The target is a jacalin-type lectin domain-containing protein from rice (Oryza).

Target sequence: MATTLAKVGPFGAGGTPVDIDHTLPPDHLKSIKIWYDEDGINGLKFSYLHAANKRKLTTTRVWGDDSGSSDEINIEDDDDYVNKLEGRTDGRTKIKSLRITTKNNNNPDWLGDKTKEGDYFSVPVEDGQIVAFFGRTNQYINALGVYILGTPYQQSTP

Starting minibinder sequence: DDDDEDKKMFEKFIKKVKKETKFDVKYEFKNDDKDFDPEETEIDLKPKGKNDDMKKALKKFFKLLSKFQNDFSDYKEKKLKKKQ

Computed backbone of the complex, before any changes:
Amino acid sequence: MATTLAKVGPFGAGGTPVDIDHTLPPDHLKSIKIWYDEDGINGLKFSYLHAANKRKLTTTRVWGDDSGSSDEINIEDDDDYVNKLEGRTDGRTKIKSLRITTKNNNNPDWLGDKTKEGDYFSVPVEDGQIVAFFGRTNQYINALGVYILGTPYQQSTP
Amino acid sequence: DDDDEDKKMFEKFIKKVKKETKFDVKYEFKNDDKDFDPEETEIDLKPKGKNDDMKKALKKFFKLLSKFQNDFSDYKEKKLKKKQ
Repeated sequence: MATTLAKVGPFGAGGTPVDIDHTLPPDHLKSIKIWYDEDGINGLKFSYLHAANKRKLTTTRVWGDDSGSSDEINIEDDDDYVNKLEGRTDGRTKIKSLRITTKNNNNPDWLGDKTKEGDYFSVPVEDGQIVAFFGRTNQYINALGVYILGTPYQQSTP
Repeated sequence: DDDDEDKKMFEKFIKKVKKETKFDVKYEFKNDDKDFDPEETEIDLKPKGKNDDMKKALKKFFKLLSKFQNDFSDYKEKKLKKKQ
């Protein structure tokens, strides 16, 4: 089974690249933990199931810093998934704010800076799901992007 | 050789994505120790200009990708059967 990943981003600037292990392609996000304060997004850690073996889970190290408040999104139902990433960036410092939307929670709270500063970005996915992240870090999360896997609808052949 | 046909089919798909979605598109293969394999490709989608229709652009991209994957799979199966 071939898997083609779409890559969108990163949004933001600065820091140095951080990424997943491409020899273990993602299929499904299972958890996301986000550290933040009133100035923005400090850290990120996530886990995902592999395309080749959907019983095997990979969990990343903490990207950035595990300081401030934290929130955890757990994708508990097999038919739940992440379908939208939103955020704000000023292109110079850490990402100001994030909102991660799932099928089962379509109105989550914003995390980070509540003043709506920075340039808005969004990746709303309709026929697919967000399955992993990549980004750029220094001390904190400077930029964030997403890997997207399309819906496995393969019956549209006439 | 038939690898040239594989590449032509993929490049035609990429051109169609660029035309219909307004993404700048780059691609890399995940496993660089093998021959060209368009089904194991990472596709980098970079918006041109304003991002006021990202949802529509992504929906179009995935529709085109699904059709390409089906067409390519069918082509490869037909080619393999004729070789046998």

All structures and binding effects here are computed by a model, not measured.

## Variant 1: position 69

The first edit puts histidine in place of Gln69, a residue in the binder's second helix that only grazes the target's Thr4. Benchmarked against the starting design, the variant ranks about equally for predicted binding. His69 forms a hydrogen bond to that threonine, and binder Phe62 gains contact with target Leu149, but neither brings a clear benefit. The edit is not kept.

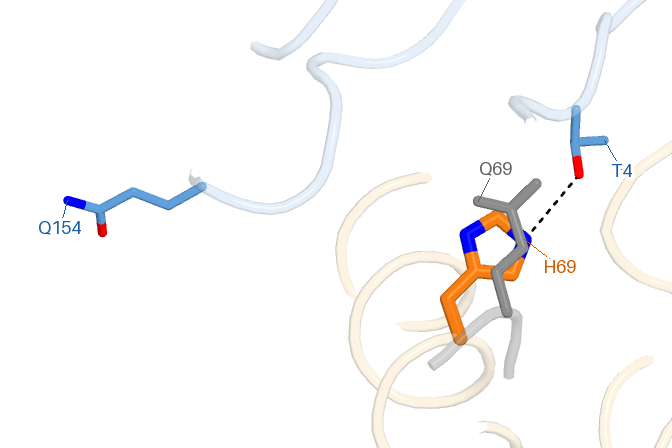
Histidine in place of Gln69 near target Thr4 and Gln154, with the old side chain gray, the new one orange and target residues blue. Throughout, dashed lines are the polar contacts of just the one model drawn; only those that persist from model to model count as bonds in the text.

## Variant 2: positions 45 and 61

This variant has tryptophan in place of Leu45 and tyrosine in place of Phe61. Leu45, on the binder's second strand, pairs its backbone with target Lys7 and rests against target Val8. Phe61, on the second helix, covers target Ala6.

Together, the edits are predicted to destabilize the complex severely. No reliable binding arrangement emerges, so there are no new contacts to inspect. Tryptophan may be too bulky for a leucine site, but this pair alone cannot assign blame. The starting design stays.

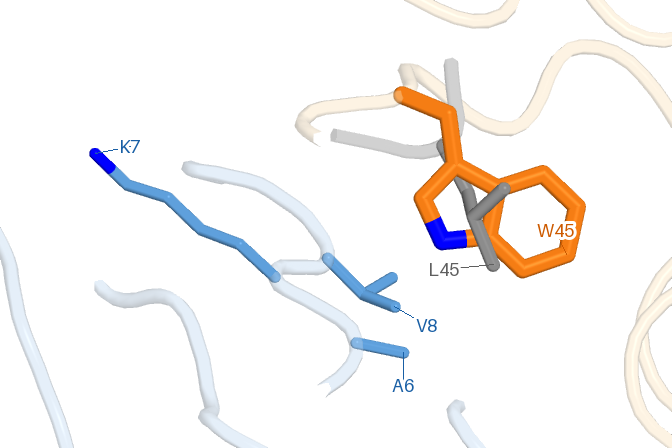
Tryptophan in place of Leu45, with target Ala6, Lys7 and Val8.

## Variant 3: positions 45 and 62

Next come valine in place of Leu45, the strand residue against target Val8, and tryptophan in place of Phe62, which reaches from the second helix to target Ala6, Ile148 and Gly150.

For this binder, the pair is expected to hinder binding greatly, and the model cannot place it on the target with confidence. Valine may leave a gap, tryptophan may crowd its neighbors, or both. Neither edit is kept.

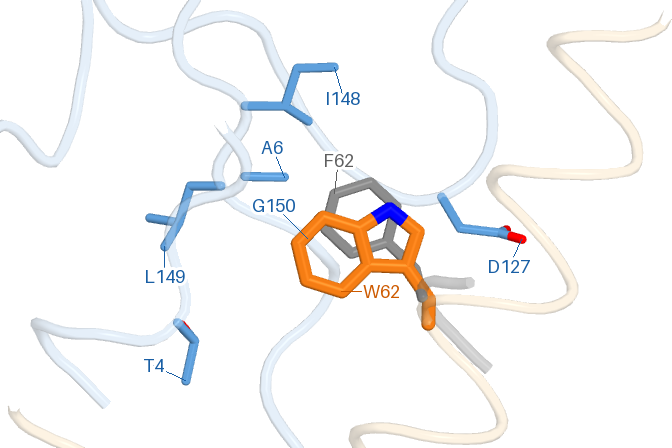
Tryptophan in place of Phe62, with target residues including Ala6, Ile148 and Gly150.

## Variant 4: positions 39 and 43

The edits are glutamine in place of Glu39 and valine in place of Ile43. Glu39, in a binder loop, touches target Ala2 and makes backbone hydrogen bonds with target Thr3 and Thr4. Ile43, on the second strand, leans on that same Thr4 and pairs its backbone with target Leu5 and Lys7.

Relative to the starting design, the edits hardly alter the predicted association. Gln39 retains the loop contacts and adds backbone pairing with target Thr4, while the shorter Val43 keeps its strand pairing but no longer packs against that threonine. The effects may cancel, or both may be small. The starting design remains the best design so far.

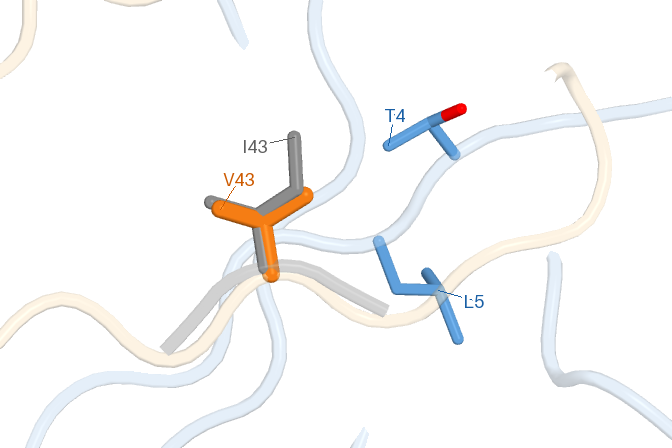
Valine in place of Ile43, beside target Thr4 and Leu5.

## Variant 5: position 61

Tyrosine in place of Phe61, the helix residue over target Ala6, is now built into the starting design on its own. Toward the target, this variant is the stronger predicted binder, and it becomes the best design so far.

Tyr61 still covers the alanine, but the packing around it shifts. Binder Ile43 gains target Ala6, binder Phe62 gains target Val125, binder Leu58 trades target Ile148 for Pro124, and binder Leu65 loses target Thr4. The added hydroxyl has no evident bonding partner on the target, so the benefit may come from how the helix settles. The result also points to tryptophan as the likely problem in variant 2.

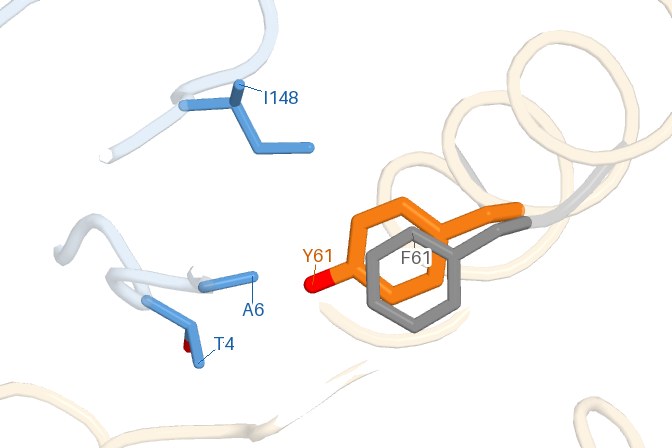
Tyrosine in place of Phe61, with target Thr4, Ala6 and Ile148.

## Variant 6: positions 44 and 45

Two strand neighbors change, with asparagine in place of Asp44 and aspartate in place of Leu45. Asp44 lies against target Lys7, while Leu45 pairs with that lysine's backbone and contacts target Ala6 and Val8.

Against the best design so far, the variant ranks far lower for predicted binding, and its position on the target is uncertain. A likely cause is the charge at position 45, since burying a carboxylate against nonpolar side chains strips away its water with little in return. Asn44 may also contribute. Both edits are dropped.

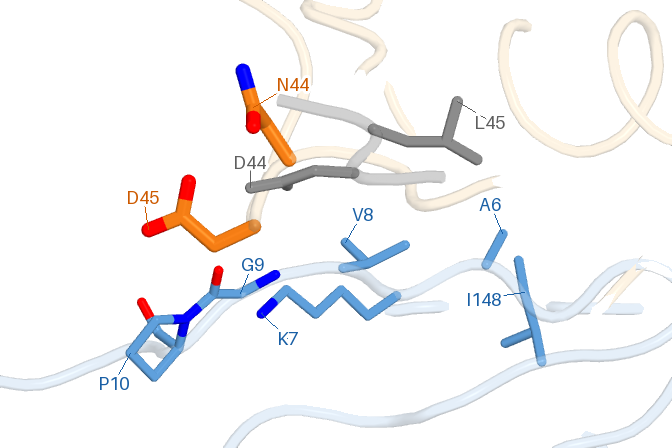
Aspartate in place of Leu45 and asparagine in place of Asp44, overlaid on the earlier design's pose near target Ala6 through Pro10 and Ile148.

## Variant 7: positions 51 and 62

Here the binder has aspartate in place of Asn51 and valine in place of Phe62. Asn51, in a loop, hydrogen-bonds to the backbone of target Tyr120. Phe62 spreads across target Val125, Asp127, Gly128 and Ile148 through Gly150.

The computed outcome is a complex of about unchanged stability. Asp51 has no lasting target contact, Val62 touches only target Asp127 and Gly150, and binder Tyr61 picks up target Ile148. The large ring at position 62 therefore seems dispensable, perhaps because its neighbor partly compensates. The edits are not carried forward.

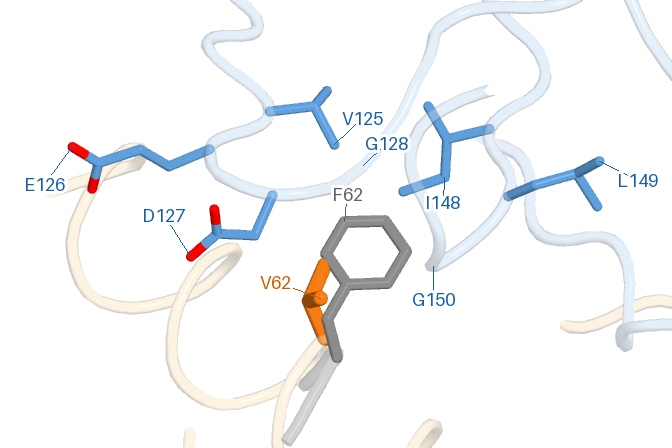
Valine in place of Phe62, with target Val125 through Gly128 and Ile148 through Gly150.

## Variant 8: valine at position 39

The edit is valine in place of Glu39, a loop residue that now simply rests on target Ala2. For this binder, valine is predicted to hinder binding, and it is not kept.

Val39 holds that contact and adds backbone hydrogen bonds with target Thr3 and Thr4. Elsewhere, binder Glu42 loses its salt bridge to target Lys7, and binder Phe62 loses target Gly128. These losses may outweigh the local gain, a reminder that more hydrogen bonds at the edited site need not mean a better interface.

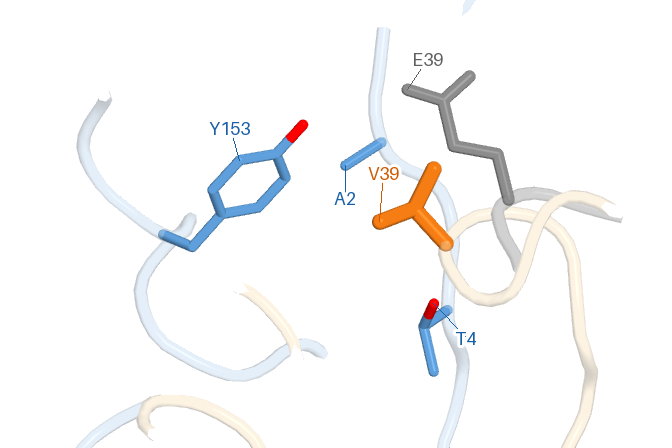
Valine in place of Glu39 near target Ala2, Thr4 and Tyr153, with the old binder overlaid on the new pose.

## Variant 9: position 43

This variant puts tyrosine in place of Ile43, the strand residue that contacts target Thr4 and Ala6 and pairs with target Leu5 and Lys7. Relative to the best design so far, the edit sharply weakens the predicted association.

The model finds no dependable bound structure. Since the smaller valine is tolerated in variant 4, size is the likely trouble: a large ring could push the paired strands apart. Ile43 stays.

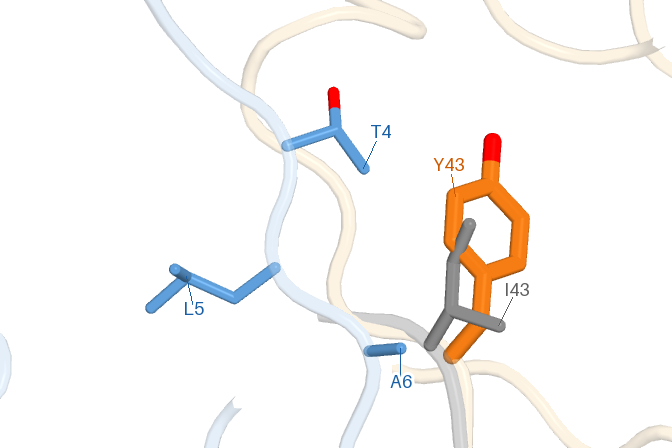
Tyrosine in place of Ile43, beside target Thr4, Leu5 and Ala6.

## Variant 10: proline at position 39

Proline in place of Glu39, the loop contact with target Ala2, is built into the best design so far. The result is the weaker predicted binder and is set aside.

Pro39 makes a backbone hydrogen bond with target Thr3, and binder Thr41 gains hydrogen bonds with target Thr3, Thr4 and Leu5. However, binder Ile43 and Leu45 both lose target Ala6, and the salt bridge from binder Glu42 to target Lys7 disappears again. As with valine, tighter bonding near the target's N-terminus may come at the expense of the fit farther along the strand.

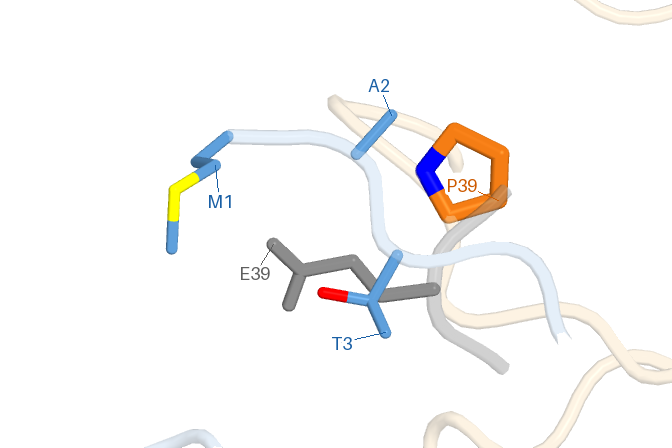
Proline in place of Glu39, with target Met1, Ala2 and Thr3.

## Variant 11: positions 39 and 69

The edits are serine in place of Glu39 and histidine in place of Gln69. The loop glutamate touches target Ala2, while the helix glutamine only brushes target Ala2, Thr3 and Thr4. Benchmarked against the best design so far, the variant ranks higher for predicted binding, and both edits are kept.

Ser39 makes only faint contact, whereas His69 lies against target Thr3 and hydrogen-bonds to target Thr4 and Tyr153. Binder Phe62 loses target Gly128. A small loop residue may let histidine bridge the two ends of the target chain. Histidine alone is neutral in variant 1, before Tyr61 is present, so neither edit can claim the gain by itself.

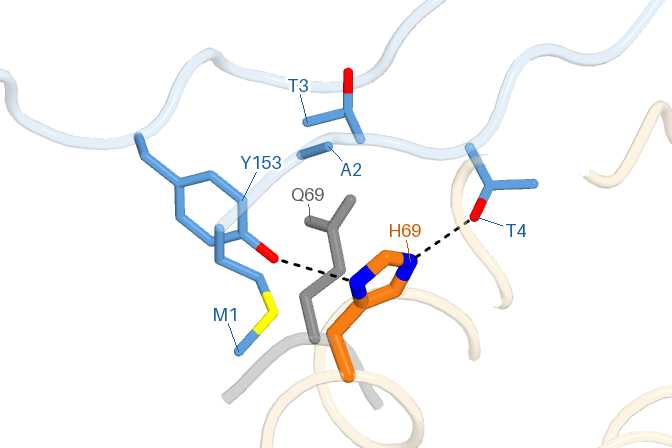
Histidine in place of Gln69, with target Met1 through Thr4 and Tyr153.

## Variant 12: positions 41 and 62

Now come methionine in place of Thr41 and asparagine in place of Phe62. Thr41, in the loop, skims target Thr4 and Leu5. Phe62 contacts target Val125, Asp127 and Ile148 through Gly150. The predicted outcome is a more stable complex, making this the best design so far.

Met41 is as loosely engaged as the threonine it replaces. Asn62 gives up most of the ring's contacts but stays against target Asp127 and hydrogen-bonds to the backbone of target Glu126. Loops often expose backbone groups that an amide can satisfy, which may explain the gain, although the two edits are not tested separately.

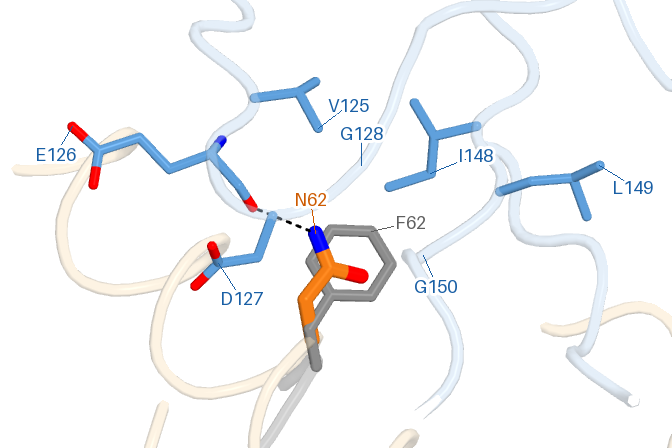
Asparagine in place of Phe62, with target residues including Glu126, Asp127 and Ile148.

## Variant 13: position 42

The edit is serine in place of Glu42, a strand residue that hydrogen-bonds to target His22. For this binder, serine is expected to hinder binding greatly.

Ser42 loses that bond and only grazes target Leu5, Lys7 and Tyr147. Binder Ile43 also loses target Ala6, and binder Asp44 loses its packing against target Lys7. Serine is probably too short to reach the histidine, a link that may steady the whole strand. Glu42 is retained.

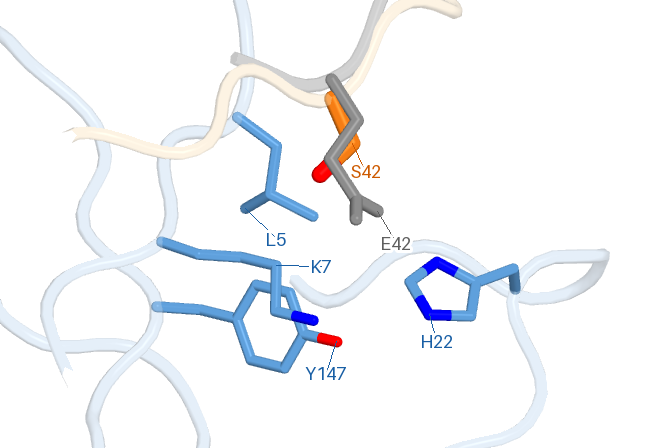
Serine in place of Glu42, with target Leu5, Lys7, His22 and Tyr147.

## Variant 14: positions 44 and 61

This variant combines asparagine in place of Asp44, on the strand beside target Lys7, with methionine in place of Tyr61, on the helix over target Ala6. Relative to the best design so far, the pair greatly weakens the modelled association and is discarded.

Asn44 scarcely reaches the lysine. Met61 still touches the alanine, but binder Ile43 and Leu45 no longer do. Binder Ser39 gains target Ala2, while binder His69 leaves it and engages target Thr4 more closely. Removing a negative charge beside lysine, removing a ring that may organize the packing, or both could be responsible.

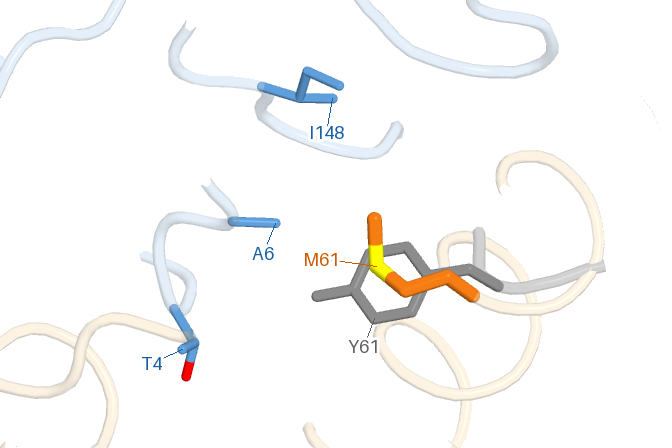
Methionine in place of Tyr61, with target Thr4, Ala6 and Ile148.

## Variant 15: position 45

Alanine in place of Leu45 trims the strand side chain that contacts target Ala6 and Val8. Built from the best design so far, this variant is by far the weaker predicted binder, with no trustworthy placement on the target.

Alanine could in principle make the same backbone bond to target Lys7, so the loss suggests that strand pairing needs support from leucine's nonpolar bulk. Leu45 stays.

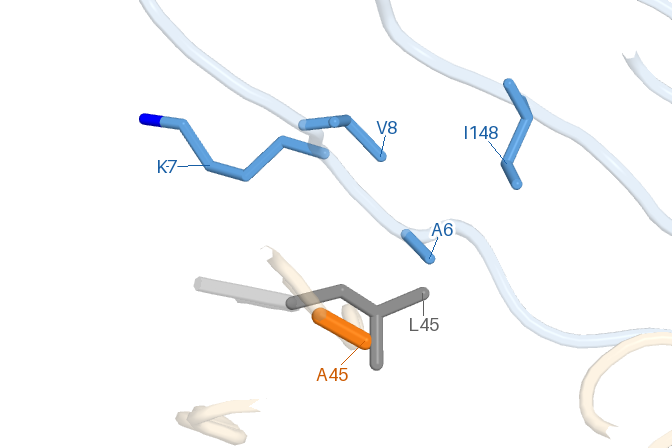
Alanine in place of Leu45, overlaid on the earlier design's pose beside target Ala6, Lys7, Val8 and Ile148.

## Variant 16: positions 58 and 65

The second helix receives lysine in place of Leu58, which contacts target Val123 and Pro124, and methionine in place of Leu65, which contacts target Thr4. Compared with the best design so far, the variant ranks far lower for predicted binding.

No convincing complex forms in the model. A charged lysine facing a nonpolar patch is the likelier cause, though methionine cannot be cleared. Neither edit is kept.

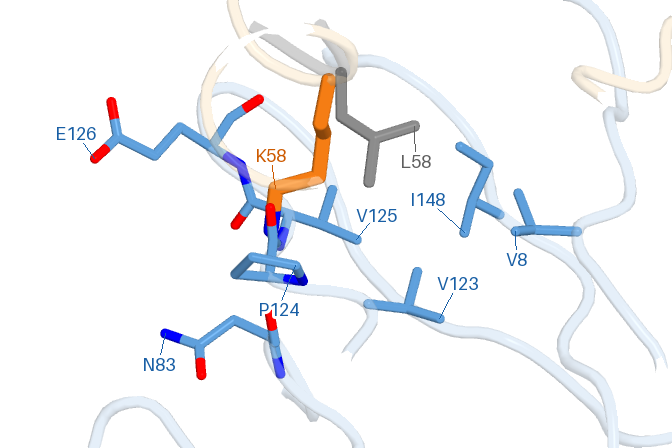
Lysine in place of Leu58, overlaid on the earlier design's pose near target residues including Val8, Val123, Pro124 and Ile148.

## What this target wants from a binder

The best design overall is variant 12, which carries Ser39, Met41, Tyr61, Asn62 and His69. It is predicted to bind far better than the starting design, and its interface is modelled with confidence.

Final sequence: DDDDEDKKMFEKFIKKVKKETKFDVKYEFKNDDKDFDPSEMEIDLKPKGKNDDMKKALKKYNKLLSKFHNDFSDYKEKKLKKKQ

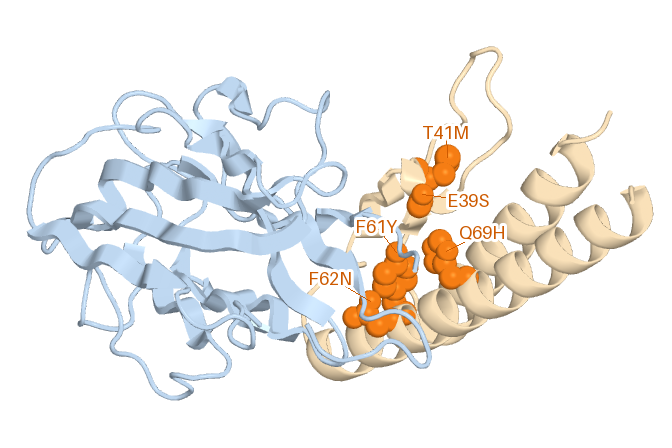
The whole final complex, with the target pale blue, the binder pale orange and side chains that differ from the start as orange spheres.

The predictions favor a binder strand that pairs with target Leu5 and Lys7, backed by medium-sized aliphatic side chains: isoleucine, or possibly valine, at position 43 and leucine at 45. Binder Glu42 supplies a long polar link to target His22, and Asp44 is best kept beside target Lys7, although it is never changed alone.

On the binder helix, they favor nonpolar Met54 and Leu58 against target Pro124, and tyrosine at 61 over target Ala6. Binder Lys55 and Lys59 form salt bridges with target Glu126, though no variant tests them. Polar side chains appear to suit the target's loops, with binder Asn62 bonding to the backbone of target Glu126 and binder His69 to target Thr4. Each is favored as part of a pair, with Met41 and Ser39 respectively.

The predictions argue against a large ring at binder position 43, a short side chain at 42 or 45, and valine or proline at 39. Paired edits also caution against extra bulk at 45, charge at 45 or 58, and loss of the aromatic ring at 61.